# Editing a nanobody against Stenotrophomonas cellulose synthase

The target was cellulose synthase from Stenotrophomonas, possibly a single domain of it.

Target sequence: MAAEFDQALPEEESARLMARIGQRFADAHALPPVATVEALQAAVNAVWADCEWGWAAFEERPDQLRIVHAASPLAAALGGGRWHHGFLEGAYRHWLRGAGMLAVLDVRHLATGNRDVSIFGVGRVF

Starting nanobody, numbered sequentially rather than by antibody convention: QVQLVESGGGVVQPGRSLRLSCAASGFIISFGSMGWYRQAPGKQRELVARILGLDGSTNYADSVKGRFTISRDNSKNTMYLQMNSLKPEDTAVYYCAAKLMTRSGEDKYHWGQGTQVTVSS

In silico complex, binder last:
């Protein structure tokens, strides 16, 4: 799937498609109502554990939230990680909006040197 | 389901202080825009103080600057308004409000039921 996406679509267009797929995944795996970042992290990780797609750590910072996603087999199975970041970005965006994230806030993949770990920033315009 | 419950209102003498609380459920307050509004009899509802998003930036009405402080405790999902040096002009029903994104992608305000603050001799 990932290799065929890379061949058939430009990189940016593949990422946008995968973000829509990630959004649909998150919608199909709705989280219970949560009132803390700790509860959100636990709810998200229940989904990831059930799918065996890794785990997430949420790191609150003074001006942003960081999401560190580790041990996802999606990166290895999907051939390089560029568009699988799009999937995770779309899924996290949808779940966070369900937890109250305003439209002015967004989820964006941050560049990292480690392909086995995906880091996302949550905050105003990146 | 979004729920906002205010508490801490009452009757106080001028110059005294009150602290209002707003307990939130059904969303994470640091992700949204939270604020305090007030409505005096015969007047329109007006913004008192707002605390925004993840960076916690604040905005105050000119009439309360230096006297009122908005804050939140994210671990308790609760917003506060510390009201010092209260004046009779501060008498109003105080409402907790949250602006959250709807499923259609539009932001919508949710309101608490309000708590009465009366400042009189």
């Amino acid at each position: 799937m990932a290799a065929e996406f890379d061949q058939a679509l430009p990189e940016e267009e593949s990422a946008r498609l995968m973000a829509r797929i990630g959004q649909r995944f998150a919608d199909a795996h709705a989280l219970p109502p949560v009132a803390t970042v700790e509860a959100l992290q636990a709810a998200v990780n229940a989904v990831w554990a059930d799918c065996e797609w890794g785990w997430a750590a949420f790191e609150e910072r003074p001006d942003q939230l960081r999401i560190v996603h580790a041990a996802s087999p999606l990166a290895a199975a999907l051939g390089g990680g560029r568009w699988h970041h799009g999937f995770l970005e779309g899924a996290y965006r949808h779940w966070l909006r369900g937890a109250g994230m305003l439209a002015v806030l967004d989820v964006r993949h941050l560049a990292t040197g480690n392909r086995d770990v995906s880091i996302f920033g949550v905050g105003r315009v990146f | 389901q979004v729920q906002l419950v205010e508490s801490g209102g009452g009757v106080v003498q001028p110059g005294r202080s009150l602290r209002l609380s707003c307990a939130a459920s059904g969303f994470i307050i640091s992700f949204g825009s939270m604020g305090w509004y007030r409505q005096a009899p015969g007047k329109q509802r007006e913004l008192v103080a707002r605390i925004l998003g993840l960076d916690g930036s604040t905005n105050y009405a000119d009439s309360v600057k230096g006297r009122f402080t908005i804050s939140r405790d994210n671990s308790k999902n609760t917003m506060y308004l510390q009201m010092n040096s209260l004046k009779p002009e501060d008498t109003a029903v105080y409402y907790c409000a949250a602006k959250l994104m709807t499923r259609s992608g539009e932001d919508k305000y949710h309101w608490g039921q309000g708590t009465q603050v009366t400042v009189s001799s």

All structures and effects on binding here are computed predictions, plausible guesses rather than measurements.

## p.Ile28His + p.Leu54Met + p.Leu100Asn

In the binder, Ile28 (CDR1) lay against target residues Val34 to Val37 and Leu40, Leu54 (CDR2) against target Gln64 and Val122, and Leu100 (CDR3) against target Gly100. Replacing them with histidine, methionine and asparagine impaired predicted binding.

No reliable pose emerged. Lost hydrophobic contact may have mattered, but no single edit could be blamed. The start remained the working design.

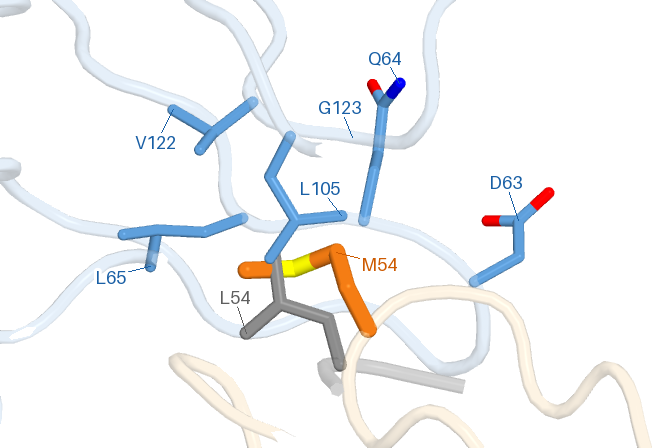
The p.Leu54Met edit, old side chain gray and new orange, is shown with target Gln64, Leu65 and Val122 in blue. Only one of the repeated predictions is pictured each time, with dashes for its possible hydrogen bonds; only those that persist from model to model count as bonds in the text.

## p.Ile28Pro + p.Phe31His

Binder Ile28 also made a backbone hydrogen bond with target Ala99. Nearby Phe31 nestled among target Leu40, Leu65, Leu96 and Ala99 to Met101. According to the prediction, proline and histidine made the binder worse at holding the target.

Its placement was uncertain. Proline restricts the backbone and histidine is more polar than phenylalanine, so either could have unsettled CDR1.

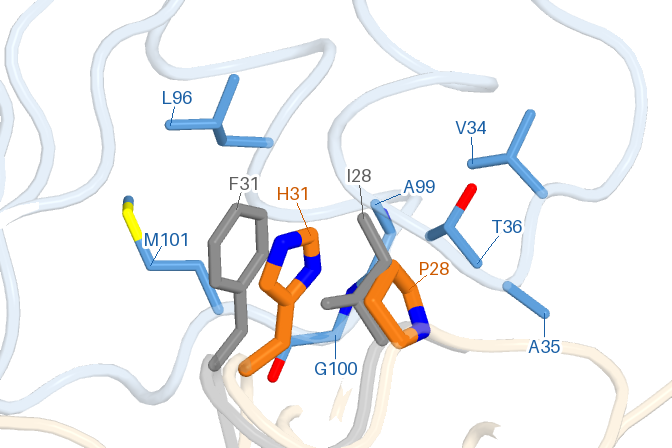
The edits p.Ile28Pro + p.Phe31His are overlaid on the earlier pose near target Val34, Leu96 and Ala99.

## p.Gly32Tyr

Binder Gly32, in CDR1, only grazed target Gly100 and Leu102. With tyrosine there, the binder was predicted to hold the target less firmly.

No dependable contacts were available to explain this, though the large ring may have lacked room.

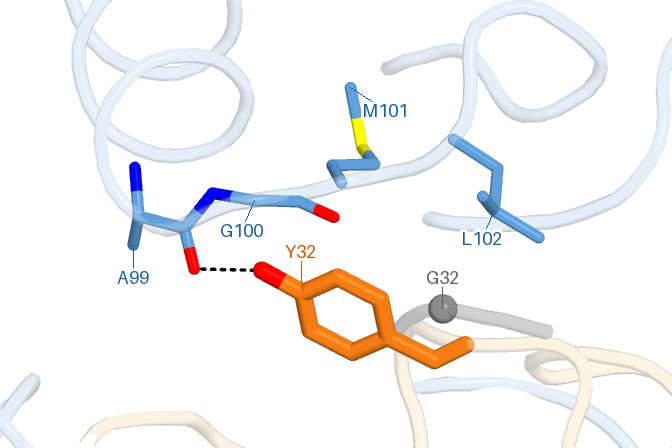
The p.Gly32Tyr edit appears beside target Gly100 and Leu102.

## p.Gly26Phe + p.Ile28Phe

Phenylalanine replaced both binder Gly26, which brushed target Pro33 and Val34, and the well-packed Ile28. The computed result was weaker binding.

The pose was unresolved. Both rings are hydrophobic, so size or loop shape seemed likelier causes than polarity.

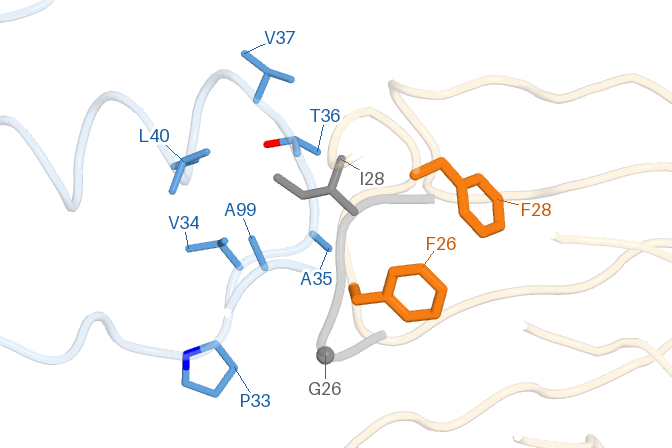
The edits p.Gly26Phe + p.Ile28Phe are superimposed on the earlier pose near target Pro33, Val34 and Val37.

## p.Gly26Ala + p.Gly32Thr + p.Leu54Arg

This variant gave side chains to two binder glycines at the interface's edge and put arginine where Leu54 met target Gln64 and Val122. The prediction made it worse at holding the target.

It could not be placed reliably. A charge beside target Val122 or a stiffer CDR1 might have been responsible.

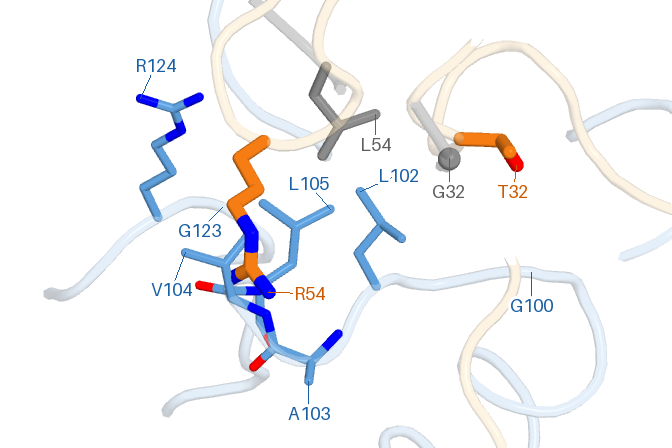
The edits p.Gly32Thr + p.Leu54Arg are overlaid on the earlier pose near target Leu102, Leu105 and Arg124.

## p.Phe27Val + p.Ile28Thr + p.Phe31Val

Binder Phe27 shared a backbone hydrogen bond with target Val34, while Ile28 and Phe31 both reached target Leu40. With valine, threonine and valine in their places, the modelled hold was less firm.

No trustworthy pose resulted, but these smaller or more polar side chains probably covered the hydrophobic surface less well.

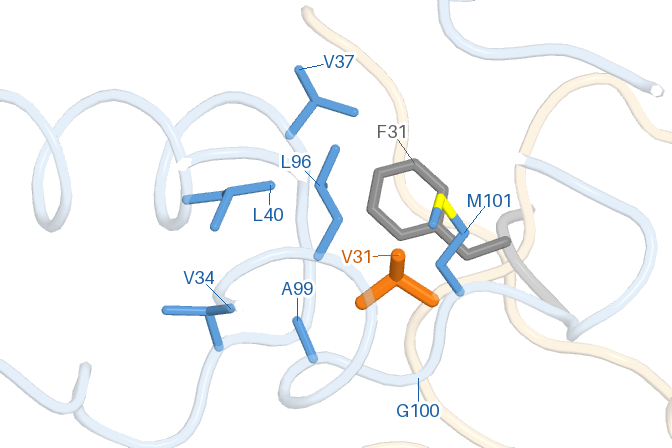
The p.Phe31Val edit is shown among target Leu40, Leu96 and Met101.

## p.Phe31Tyr + p.Lys99Tyr + p.Asp107Gly

Binder Phe31 filled its hydrophobic pocket, while in CDR3 Lys99 leaned on target Leu102 and Asp107 skimmed target Leu102 and Ala103. Substituting two tyrosines and a glycine impaired predicted binding.

The new contacts were uncertain. Burying a hydroxyl at position 31 could have been costly, although the CDR3 edits could not be excluded.

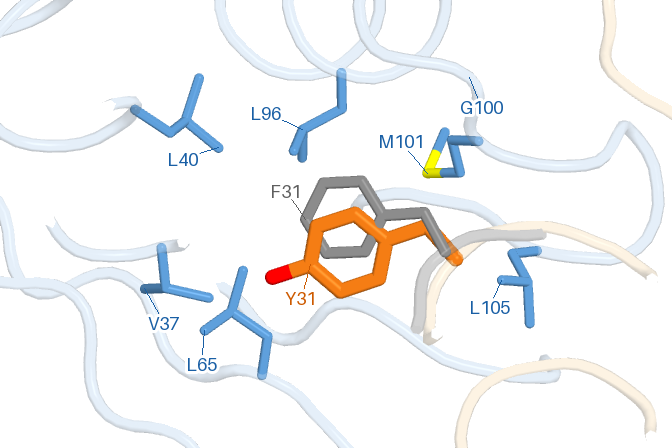
The p.Phe31Tyr edit is drawn with target Leu40, Leu65 and Leu96.

## p.Phe31Leu + p.Arg103Ser

Leucine replaced the binder's pocket-filling Phe31, and serine replaced Arg103, which formed a salt bridge from CDR3 to target Asp27. According to the prediction, the binder became worse at holding the target.

Without a credible pose, poorer pocket filling and the missing charge were both plausible causes. The start was still the working design.

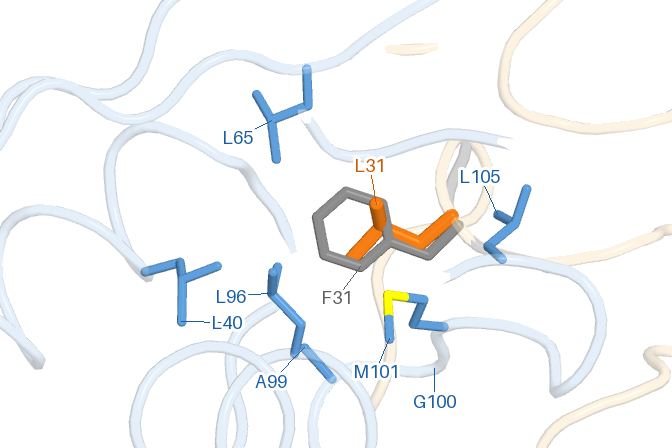
The p.Phe31Leu edit appears among target Leu65, Leu96 and Met101.

## p.Gly32Ile + p.Leu54Ile + p.Leu100Met

Binder Gly32 and Leu100 bordered target Gly100, and binder Leu54 rested on target Gln64 and Val122. With two isoleucines and a methionine, the binder was predicted to hold the target far more firmly. This became the working design.

Ile54 met target Gln64 and Leu105, while Ile32 and Met100 made only glancing contact. Elsewhere, binder Asp55 gained a salt bridge to target Arg124, and binder Met101 and Arg103 hydrogen-bonded to the target backbone at Gly100 and Leu31, respectively. Binder Ile28 lost its backbone bond, and framework Asn77 left target Ala35. The benefit may have come from the loops settling differently, with no edit separately creditable.

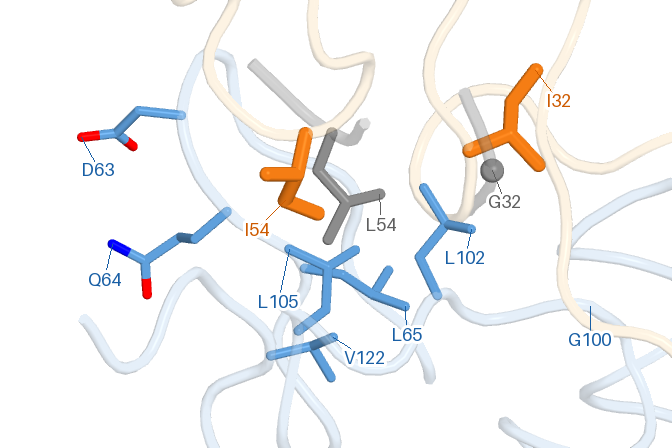
The edits p.Gly32Ile + p.Leu54Ile are shown with target Gln64, Leu102 and Leu105.

## p.Gly53Ala + p.Met100Tyr

Binder Gly53, in CDR2, had no consistent target contact, and Met100 brushed target Gly100 and Leu102. They became alanine and tyrosine. What followed was a large loss of predicted binding.

No convincing pose remained. Glycine permits backbone turns that alanine resists, so CDR2 may have been distorted, but this variant could not separate the edits.

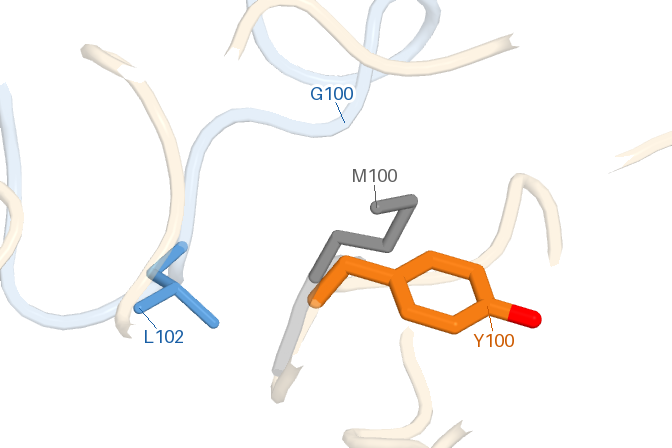
The p.Met100Tyr edit is drawn beside target Gly100 and Leu102.

## p.Ile32Gly + p.Ser33Asp

Binder Ile32 and Ser33 both lightly touched target Leu102. According to the prediction, restoring glycine and adding aspartate made the binder better at holding the target, and both edits entered the working design.

Asp33 pressed against target Leu102 and formed a salt bridge with target Arg124, which binder Asp55 relinquished. Binder Ser30 gained a hydrogen bond to target Glu60, and binder Asp107 engaged target Leu102 and Ala103. The new charge pairing was a likely contributor, though glycine may also have helped.

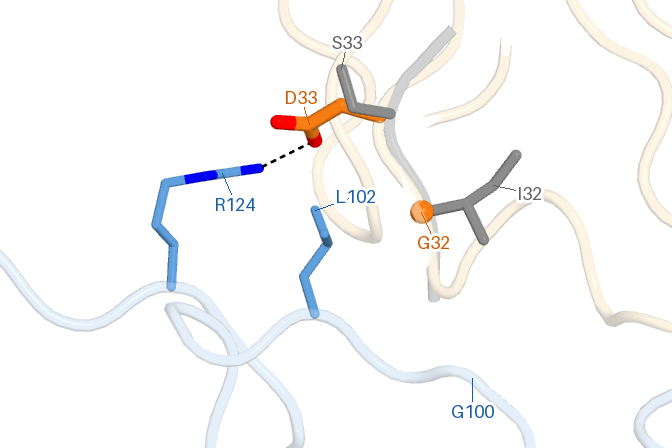
The edits p.Ile32Gly + p.Ser33Asp appear with target Gly100, Leu102 and Arg124.

## p.Phe31Leu + p.Ile54Phe + p.Met100Ile

In the working design, Phe31 occupied its pocket, Ile54 contacted target Leu65, Leu105 and Val122, and Met100 rested on target Gly100. With leucine, phenylalanine and isoleucine, the expected hold was less firm.

Leu31 no longer reached target Leu40 or Leu65, whereas Phe54 added contacts with target Asp63 and Gln64, and Ile100 stayed on target Gly100. An underfilled pocket would fit both variants carrying p.Phe31Leu, although neither isolated it.

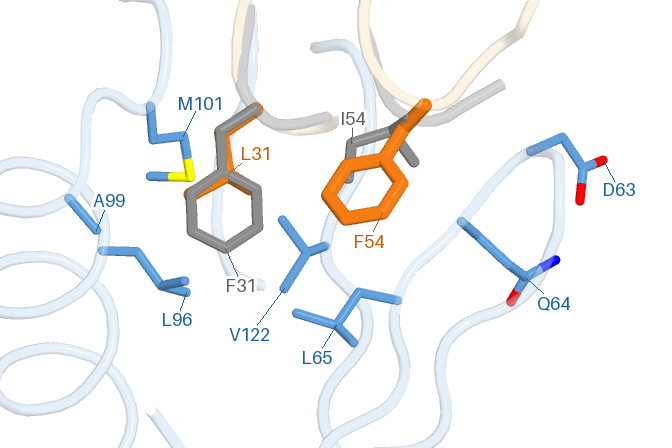
The edits p.Phe31Leu + p.Ile54Phe are shown near target Leu65, Leu96 and Val122.

## p.Asp107Met

Binder Asp107 lay against target Leu102 and hydrogen-bonded to the backbone of target Ala103. Changing it to methionine had essentially no net effect on predicted binding, and the working design kept aspartate.

Met107 merely grazed target Leu102. Binder Met101 left target Arg97 but gained packing against target Met101 and Leu102, perhaps offsetting the lost bond.

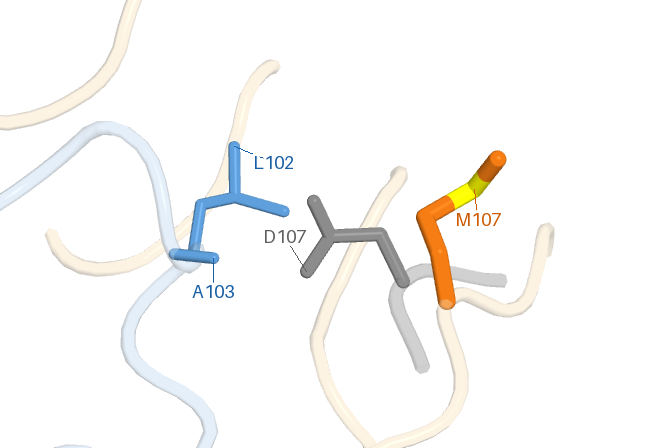
The p.Asp107Met edit appears beside target Leu102 and Ala103.

## p.Met100Tyr

Binder Met100 sat against target Gly100. According to the prediction, tyrosine alone made the binder better at holding the target, and it joined the working design.

Tyr100 only skimmed target Gly100 and Leu102, so its own contacts did not explain the gain. The effect may have been indirect: binder Ile28 regained its backbone bond to target Ala99 and packed against it, and binder Phe31 reached target Val37, although Ser30 lost its hydrogen bond. This pointed to p.Gly53Ala as the earlier liability, with the caveat that binder positions 32 and 33 had also changed since.

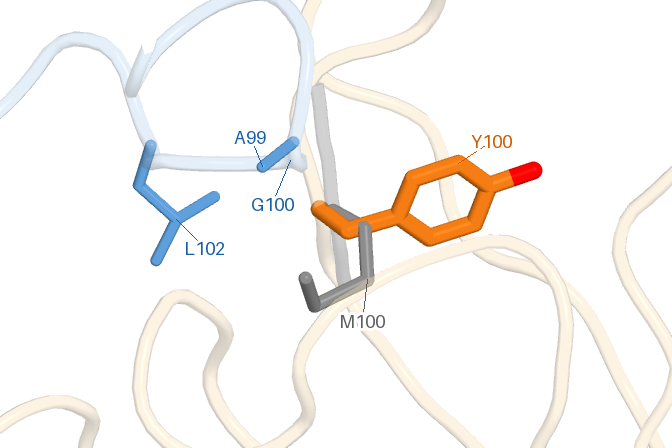
The p.Met100Tyr edit is shown with target Ala99, Gly100 and Leu102.

## p.Asp55Lys + p.Asp107Leu

Binder Asp55 faintly contacted target Asp63 and Arg124, while Asp107 engaged target Leu102 and Ala103. With lysine and leucine, the binder was predicted to hold the target less firmly, and neither edit was kept.

Lys55 lay against target Asp63, and Leu107 lost the hydrogen bond. Binder Asp33 and Leu52 both parted from target Arg124, possibly because the added positive charge displaced it. A salt bridge gained between binder Arg103 and target Asp27 apparently did not compensate.

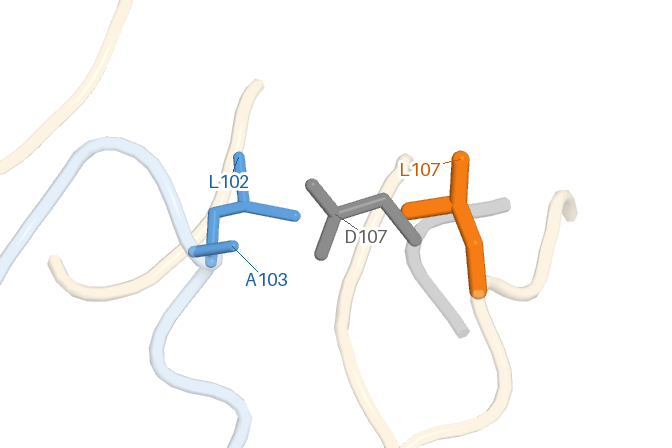
The p.Asp107Leu edit is drawn beside target Leu102 and Ala103.

## p.Ser33Asp + p.Leu54Ile + p.Leu100Tyr

The best design overall carried these three net edits. It had a confidently modelled interface and was predicted to bind far better than the start.

Final sequence: QVQLVESGGGVVQPGRSLRLSCAASGFIISFGDMGWYRQAPGKQRELVARILGIDGSTNYADSVKGRFTISRDNSKNTMYLQMNSLKPEDTAVYYCAAKYMTRSGEDKYHWGQGTQVTVSS

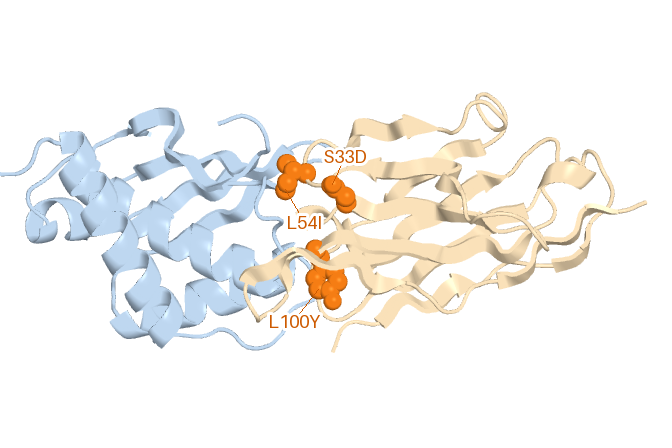
The whole complex shows the target in pale blue, the binder in pale orange, and p.Ser33Asp + p.Leu54Ile + p.Leu100Tyr as orange spheres.

## What this target wants from a binder

The predictions favored hydrophobic anchors in CDR1: Ile28 against target Ala35 to Val37, Leu40 and Ala99, and Phe31 in the pocket lined by target Leu40, Leu65 and Leu96. They also favored an acidic residue at binder position 33, facing target Arg124, and a branched hydrophobic one at 54, against target Leu65, Leu105 and Val122. In CDR3, Lys99 and Met101 covered target Leu102, tyrosine was preferred to methionine at 100, and position 107 accepted aspartate or methionine.

The predictions argued against tyrosine at binder position 32. Less certainly, because the edits came in combinations, they disfavored replacing Ile28, Phe31 or Gly53, or placing a positive charge at 54 or 55, near target Arg124.